# A nanobody against an actinomycete YCII-related domain

The starting design is a nanobody that lays its CDR3 along a strand and the neighbouring helical face of a YCII-related domain-containing protein from Actinomycetes.

Target: MFLITLTYVAPLETIDSLRAAHYDNPDGVFAKGLVRLAGPLVPRTGGLIVAEGERAEIEAAVATDPFVTSGAATVQITEFTATRNEFVGRAG

Starting design: QVQLQESGGGLVQAGGSLRLSCTTSGFTLRSLPSSWFRQAPGEEREFVGAIKDSDGSTDYADSVKGRFTISRDNAKNTFYLQMNSLKTEDTAVYYCAKLAALTRGNTITMEHYWGQGTQVTVSS

This is the structural model for those sequences.
């Protein structure tokens, strides 16, 4: 399991202009089906992505992320073991 | 050792065109995105655009969309910035860049490796 932490270093206007490319990136973690959970931080200073896959696969996918390649965000990738996975999701 | 070198900068009149080149060496992964940035005096470095090695798709800043085109020649380890319809506000030092993954303890970060820069000056 990987925790991908994005920290915005560009204005939110720039971040918003890149959001579609971030999610629609054919080489990214979303298109590759690696993402378990994702969303923006509160307050909106960055984002988190929890992903599952091989380390090299996660690194390669994140290296193509428009937030990262544009310099609009910095990124950290931390591997962890999911010894508990009790997320059921809240109804709507 | 990772190296990037820009070339092709210079003085050009508004409305003119220039093509910048970035020659790369020492990179072992062809999948790393290739990108262009620029910095005008007294301003922060600004993203211009990028090209993905995987499929050649490109992404551009709004300020240059439709005027600038990024391309690559993998046989020469070179990627390009074609700048058309240049404006005086395009005056800047242009940098090419590639990402690298760096391991630090149990954390991986992504950092850009930068060229030395090439000056582009657009006169009115």

Numbering runs sequentially along each chain, without an antibody scheme. Binder I108 pairs backbone to backbone with target I77, while binder M110 lies between the strand and the helical face. Binder P33, F47, L99 and H112 gather around target T69, and CDR2 reaches target N25 and D27. All structures and binding outcomes here are computed, with nothing measured experimentally. Every edit is in the binder.

## CDR3 along the target strand

Round 1 tries T107D+T109D. Binder T107 rests against target Q76, and T109 grazes target V75 and Q76. The prediction flags this pair as probably looser than the start. No reliable pose emerges, though two added carboxylates may be unwelcome on an already acidic target.

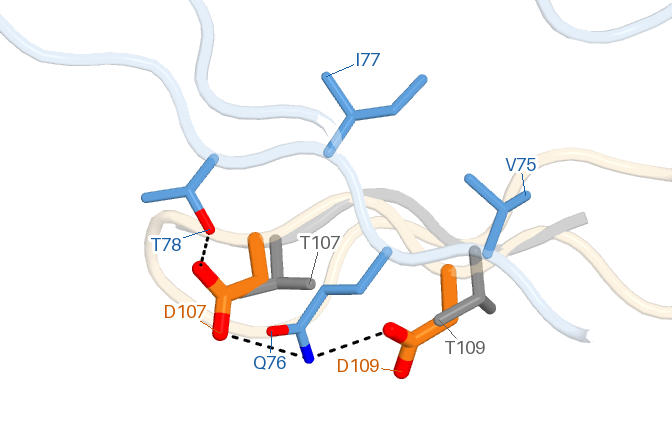
T107D+T109D beside target V75 to T78, with old side chains gray, new ones orange and target residues blue. Only one of the repeated predictions is pictured each time, with dashes for its possible hydrogen bonds; some don't hold up in repeat predictions, and the text doesn't count them.

Round 2, L99M+T109W, changes the leucine lying against target A63, V68 and T69, along with the lightly engaged T109. This variant is expected to bind more weakly than the start. It cannot be placed with confidence, so the contacts do not tell us which edit hurts.

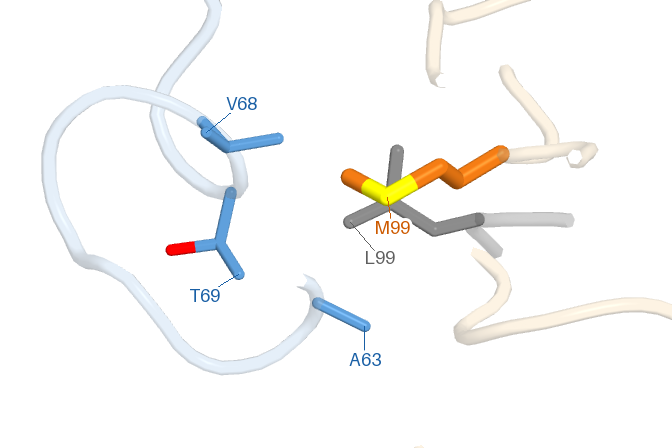
L99M with target A63, V68 and T69.

Round 3 is I108N+T109F. Binder I108 leans on target R55 and E59, while T109 only skims the strand. Should these edits be adopted, the predicted hold on the target will be far weaker. The pose is uncertain, but asparagine plausibly covers the aliphatic stems of those charged residues poorly.

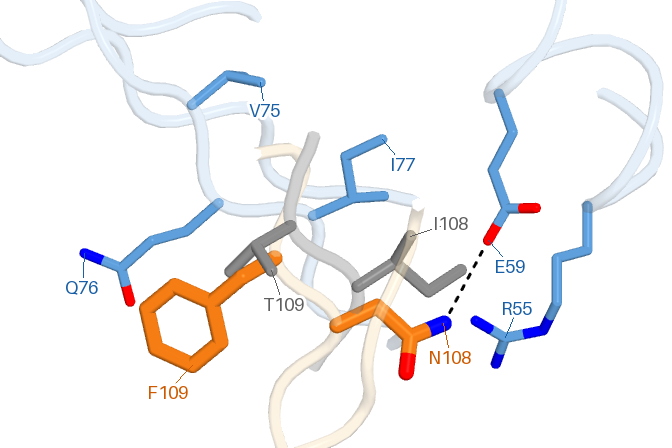
I108N+T109F with target R55, E59 and V75 to I77.

## The helical face and its border with the strand

Round 4 brings M110F+H112F. Binder M110 touches target E59, V62, A63, V68 and V75; H112 sits on target T69 and hydrogen-bonds to its backbone. The pair is flagged as probably tighter in predicted binding, and becomes the best design so far. F110 trades target V68 for I77, F112 covers target T69 and G71 without the hydrogen bond, and binder L99 leaves target A63. Better nonpolar packing is my guess, though I cannot divide the credit.

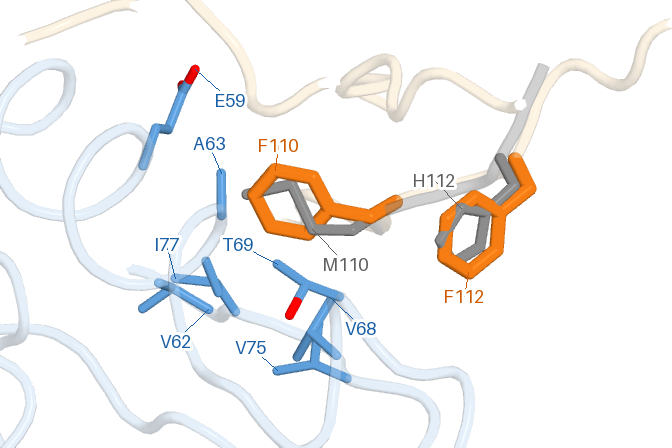
M110F+H112F with target E59, V62, A63, V68, T69, V75 and I77.

Round 5 tries L32F+L99D+F112S. Binder L32 brushes target A63, L99 meets target V68 and T69, and F112 covers target T69 and G71. We should expect far weaker binding than with the best design so far. No dependable pose results; a charge and a small hydroxyl probably make poor replacements for the hydrophobic cover over target T69.

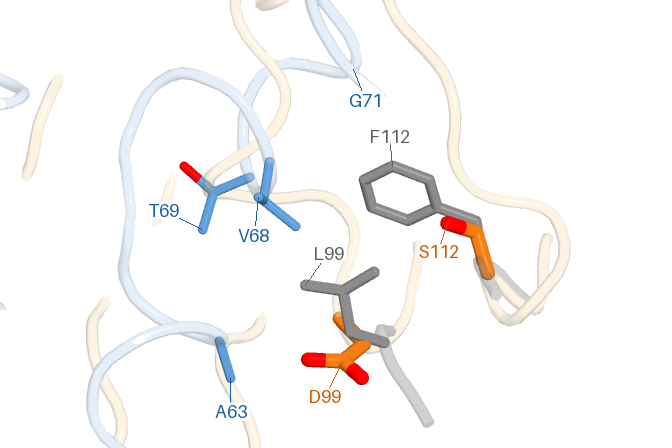
L99D+F112S laid onto the earlier design's pose, with target A63, V68, T69 and G71.

Round 6, S54R+I108Q+F112R, changes a serine just touching target D27, the isoleucine on target R55 and E59, and the ring over target T69. With these edits, the target is predicted to be held more weakly. R54 finds no steady partner. Q108 keeps the backbone pairing and hydrogen-bonds to target E59 but leaves R55. R112 bonds to the backbone of target V68, while binder L99 loses its packing. The new hydrogen bonds apparently do not repay the lost nonpolar contact.

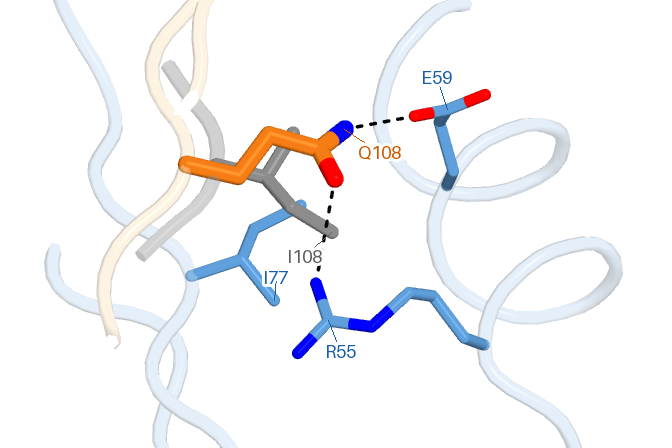
I108Q with target R55, E59 and I77.

Round 7 is S35A+I108P, at a serine grazing target T69 and the isoleucine paired with target I77. This one is flagged as likely to be far looser in the model. There is no trustworthy pose, but proline lacks an amide hydrogen and could well break the strand pairing.

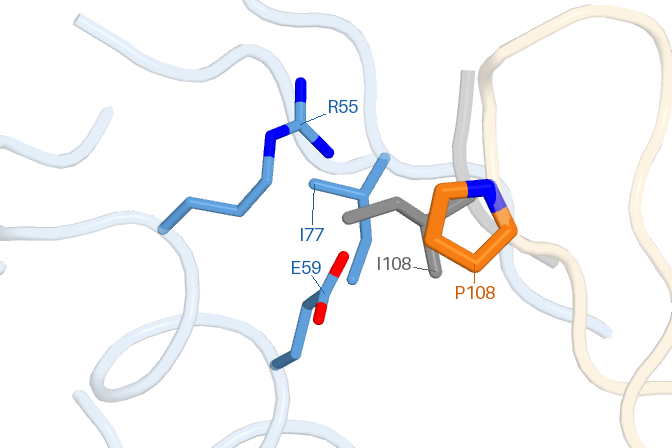
I108P with target R55, E59 and I77.

Round 8, I108V+F110I, trims the side chain on target R55 and E59 and the ring between target V62, V75 and their neighbours. The variant is predicted to bind far more weakly than the best design so far. It has no convincing pose, and the smaller side chains may underfill the site in this background.

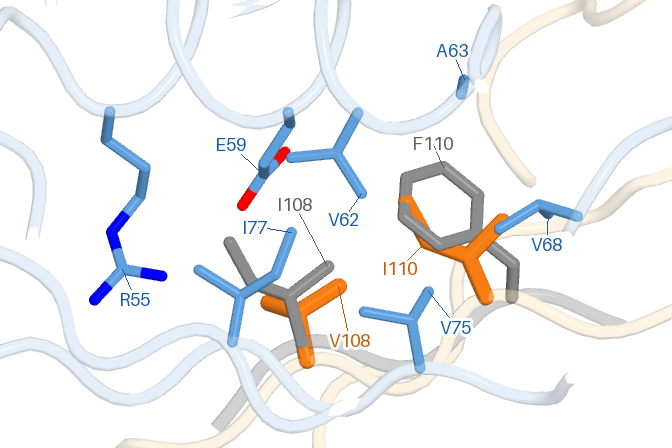
I108V+F110I with target R55, E59, V62, A63, V68, V75 and I77.

## The flanks of the paired strand

Round 9 tries N106S+F112G. Binder N106 lightly touches target R55 and I77 to E79, and F112 covers target T69 and G71. Should the pair be adopted, the expected hold will be far weaker. The placement is unresolved; I suspect glycine, which removes the ring and frees the backbone.

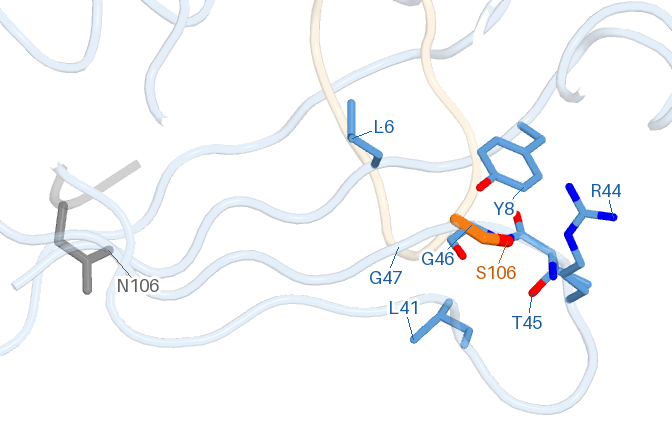
N106S laid onto the earlier design's pose, with target L6, Y8, L41 and R44 to G47.

Round 10, N106S+T109S, combines the same edit at 106 with a change to the threonine now resting on target Q76. Predicted binding is probably indistinguishable from the best design so far, and neither edit is kept. S106 makes a backbone hydrogen bond with target E79, while S109 only skims the strand. Since N106S is tolerated here, F112G looks the likelier cause of the previous loss.

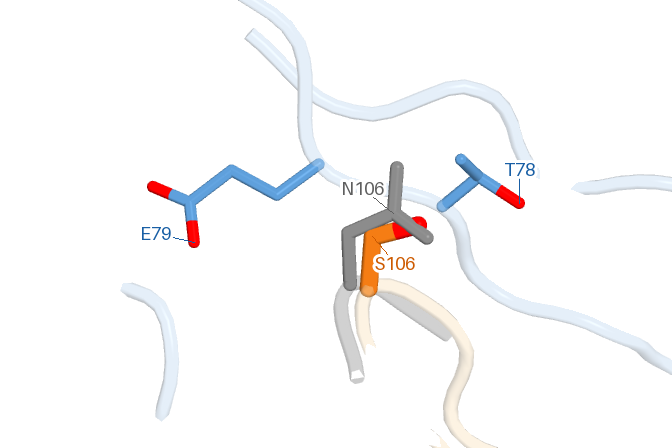
N106S with target T78 and E79.

## CDR1 and CDR3 across the helical face

Round 11 is L32Y+T103D, at residues that only brush target A63 and R55, respectively. The variant is expected to bind more strongly, and becomes the best design so far. Y32 hydrogen-bonds to target E59 and lies across E59, A60 and A63, whereas D103 stays marginal. Binder P33 and L99 lose their packing on target T69, and binder K52 its bond to target N25. Tyrosine's ring and hydroxyl offer the likelier explanation, although that edit is not isolated.

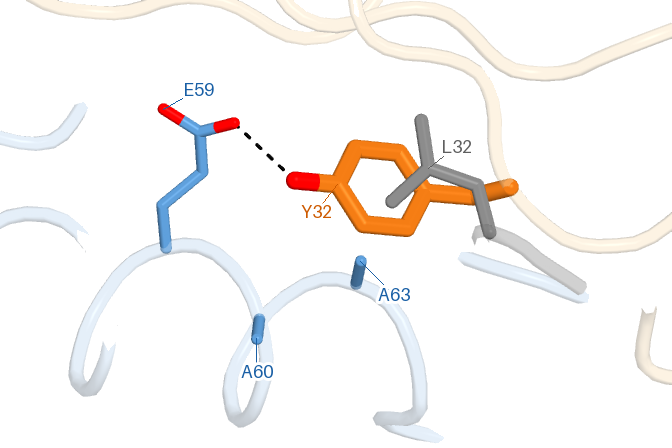
L32Y with target E59, A60 and A63.

Round 12, Y32I+I108D+F112Y, replaces the tyrosine bonded to target E59, the isoleucine on target R55 and E59, and the phenylalanine on target T69. Should these go in, the computed hold will be far weaker. No pose is secure, but aspartate at 108 would probably face the like charge of target E59, and isoleucine cannot supply the tyrosine's hydrogen bond.

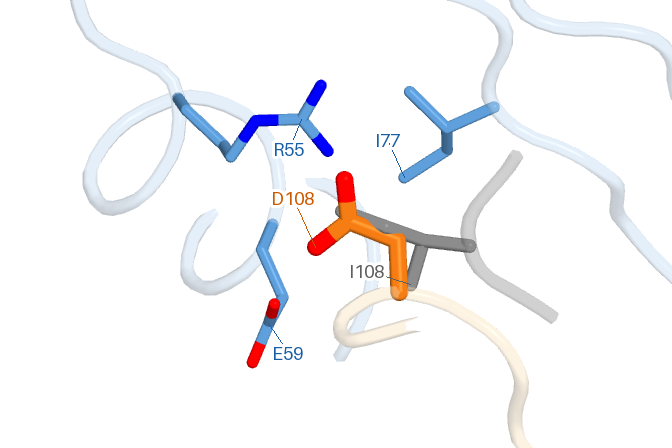
I108D laid onto the earlier design's pose, with target R55, E59 and I77.

Round 13 tries L99Y+F112M, where L99 touches target V68 and F112 target T69. The prediction flags the pair as probably far looser. Without a reliable pose the cause is open, though this patch may care about shape as well as hydrophobicity.

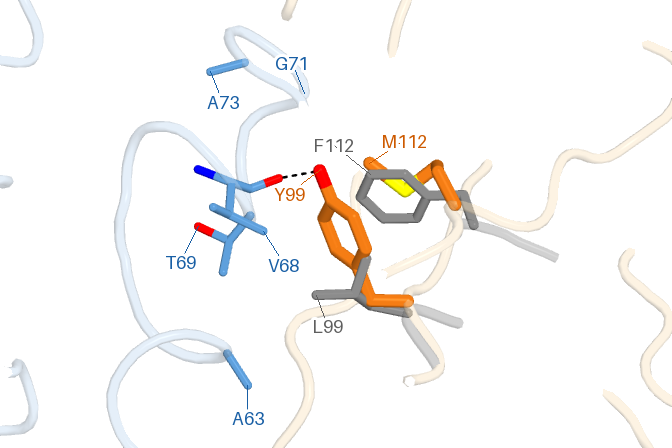
L99Y+F112M with target A63, V68, T69, G71 and A73.

Round 14 is P33Y+I108V+F110I. Binder P33 now grazes target A63 and T69, I108 leans on target R55 and E59, and F110 bridges helix and strand. The variant is predicted to bind more strongly, and all three edits carry forward.

Y33 settles on target T69. V108 keeps its backbone bond but leaves target R55, while I110 touches target E59, V75 and I77 and adds a backbone bond to V75. Binder T107 gains a hydrogen bond to target T78, although binder R30, F47 and K52 lose contacts with target E59, S70 and D27, respectively. Closer strand pairing may explain the gain. The same CDR3 edits fare badly in round 8, so their effect seems to depend on Y33, on L32Y+T103D, or on both.

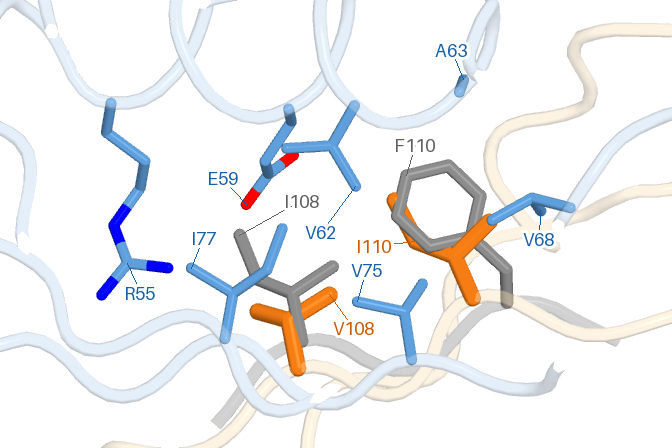
I108V+F110I with target R55, E59, V62, A63, V68, V75 and I77.

## Around target E59 and the rim of the site

Round 15 tries D103S+E111A. Binder D103 sits near the like charge of target E59, and E111 just reaches target T74. Should the pair be adopted, the target is expected to be held far more weakly. S103 has no steady contact and A111 rests on target T74. Binder I110 trades target E59 for V62, and binder Y32 loses its hydrogen bond to target E59. Removing an apparent repulsion ought to help, so I suspect an indirect cost in how the loop sits.

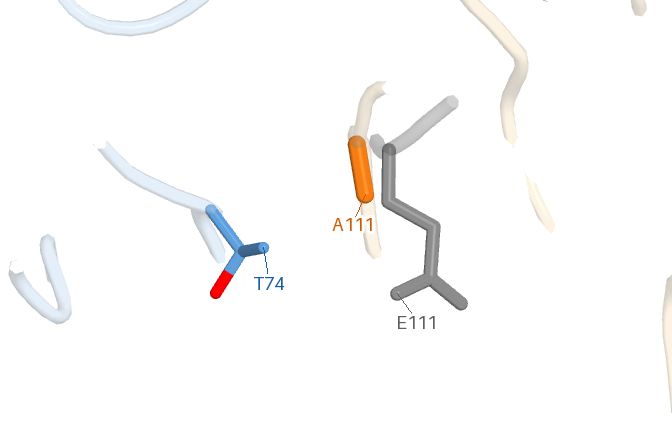
E111A with target T74.

Round 16 is Y32L+L102P+F112H. Binder Y32 bonds to target E59 and touches A63, L102 has no steady partner, and F112 covers target T69 and G71. The set is flagged as probably far looser in predicted binding. L32 only grazes target A63, H112 keeps just target T69, and binder V108 and I110 leave target E59, although binder Y33 gains target A63. Disengagement from target E59 is a plausible cause, and proline may also distort the loop.

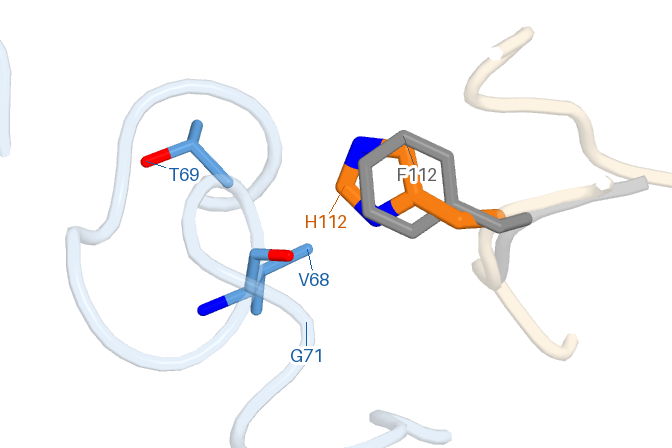
F112H with target V68, T69 and G71.

Round 17, Y32L+L102P+E111K, changes the same bonded tyrosine and unengaged leucine, plus the glutamate grazing target T74. This variant is expected to show far weaker binding than the best design so far. It gives no pose worth interpreting, though the edits shared with round 16 are natural suspects.

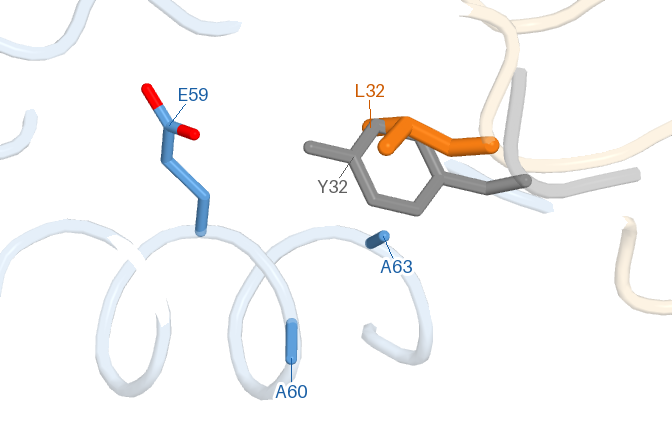
Y32L with target E59, A60 and A63.

Round 18 tries Y32L+T109I, at the tyrosine on target E59 and A63 and the threonine on target Q76. With these adopted, the modelled hold will be far weaker. I109 still meets target Q76 and binder E111 settles on target T74, but L32 hardly reaches the helix. Binder Y33 leaves target T69, and binder I110 leaves target E59. A large loss without the proline strengthens the case for Y32, short of proving it.

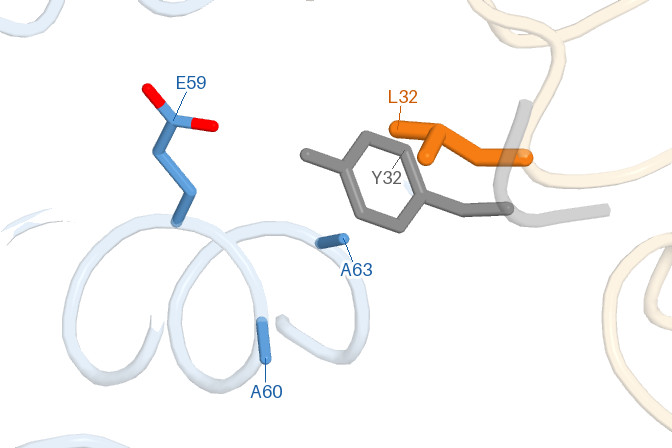
Y32L beside target E59, A60 and A63.

Round 19 is Y33D+V108I. Binder Y33 rests on target T69, while V108 touches target E59 and pairs with I77. The prediction flags this as probably tighter than the best design so far, and both edits are kept. D33 only brushes target T69, but I108 regains target R55. Binder K52 recovers its salt bridge to target D27, and binder F37 and L99 pick up target G71 and T69, respectively, while binder I110 leaves target E59. The longer side chain at 108 and a small reseating may both contribute.

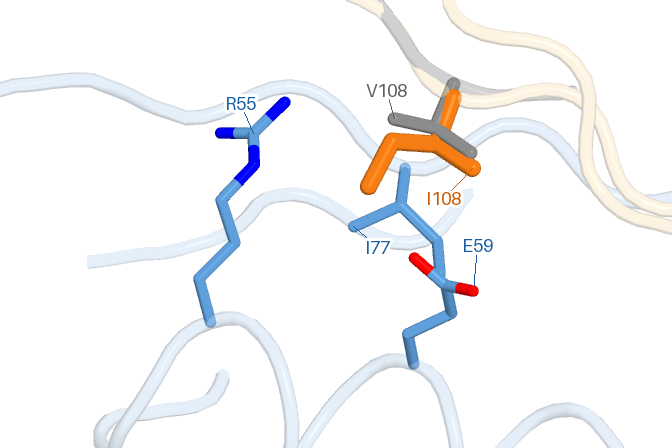
V108I with target R55, E59 and I77.

## The whole interface

The round 19 design is the best overall, with far better predicted binding than the start. It carries L32Y+P33D+T103D+M110I+H112F, and position 108 is isoleucine again.

Final design: QVQLQESGGGLVQAGGSLRLSCTTSGFTLRSYDSSWFRQAPGEEREFVGAIKDSDGSTDYADSVKGRFTISRDNAKNTFYLQMNSLKTEDTAVYYCAKLAALDRGNTITIEFYWGQGTQVTVSS

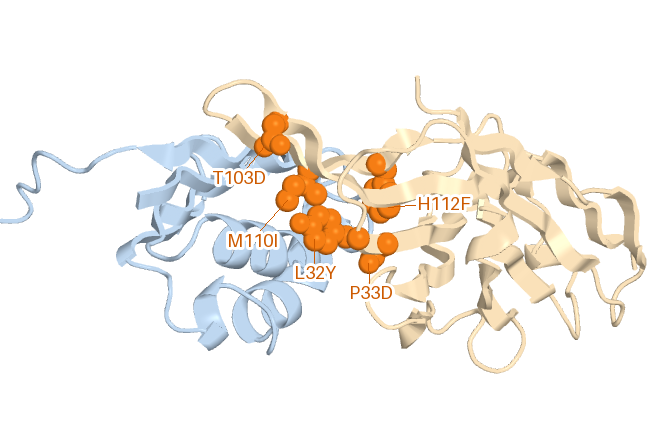
The final complex, with the target pale blue, the binder pale orange and side chains that differ from the start shown as orange spheres.

The predictions favor a CDR3 that pairs with the target strand, joining the backbones of binder 106, 108 and 110 to target E79, I77 and V75. Position 108 suits a branched hydrophobic residue, with isoleucine reaching target R55 as well as E59. Position 110 takes phenylalanine or isoleucine, depending on its surroundings. On the helical face, they favor tyrosine at binder 32 to hydrogen-bond with target E59, and leucine at 99 and phenylalanine at 112 to cover the patch around target T69. Binder R30 and K52 add salt bridges to target E59 and D27.

They disfavor polar residues or proline at 108, aspartates together at 107 and 109, and replacement of binder Y32, L99 or F112. Removing binder D103 and E111 together is also predicted to be costly, however dispensable their contacts look. Every round combines edits, so these preferences are inferences, best retested whenever the neighbouring residues change.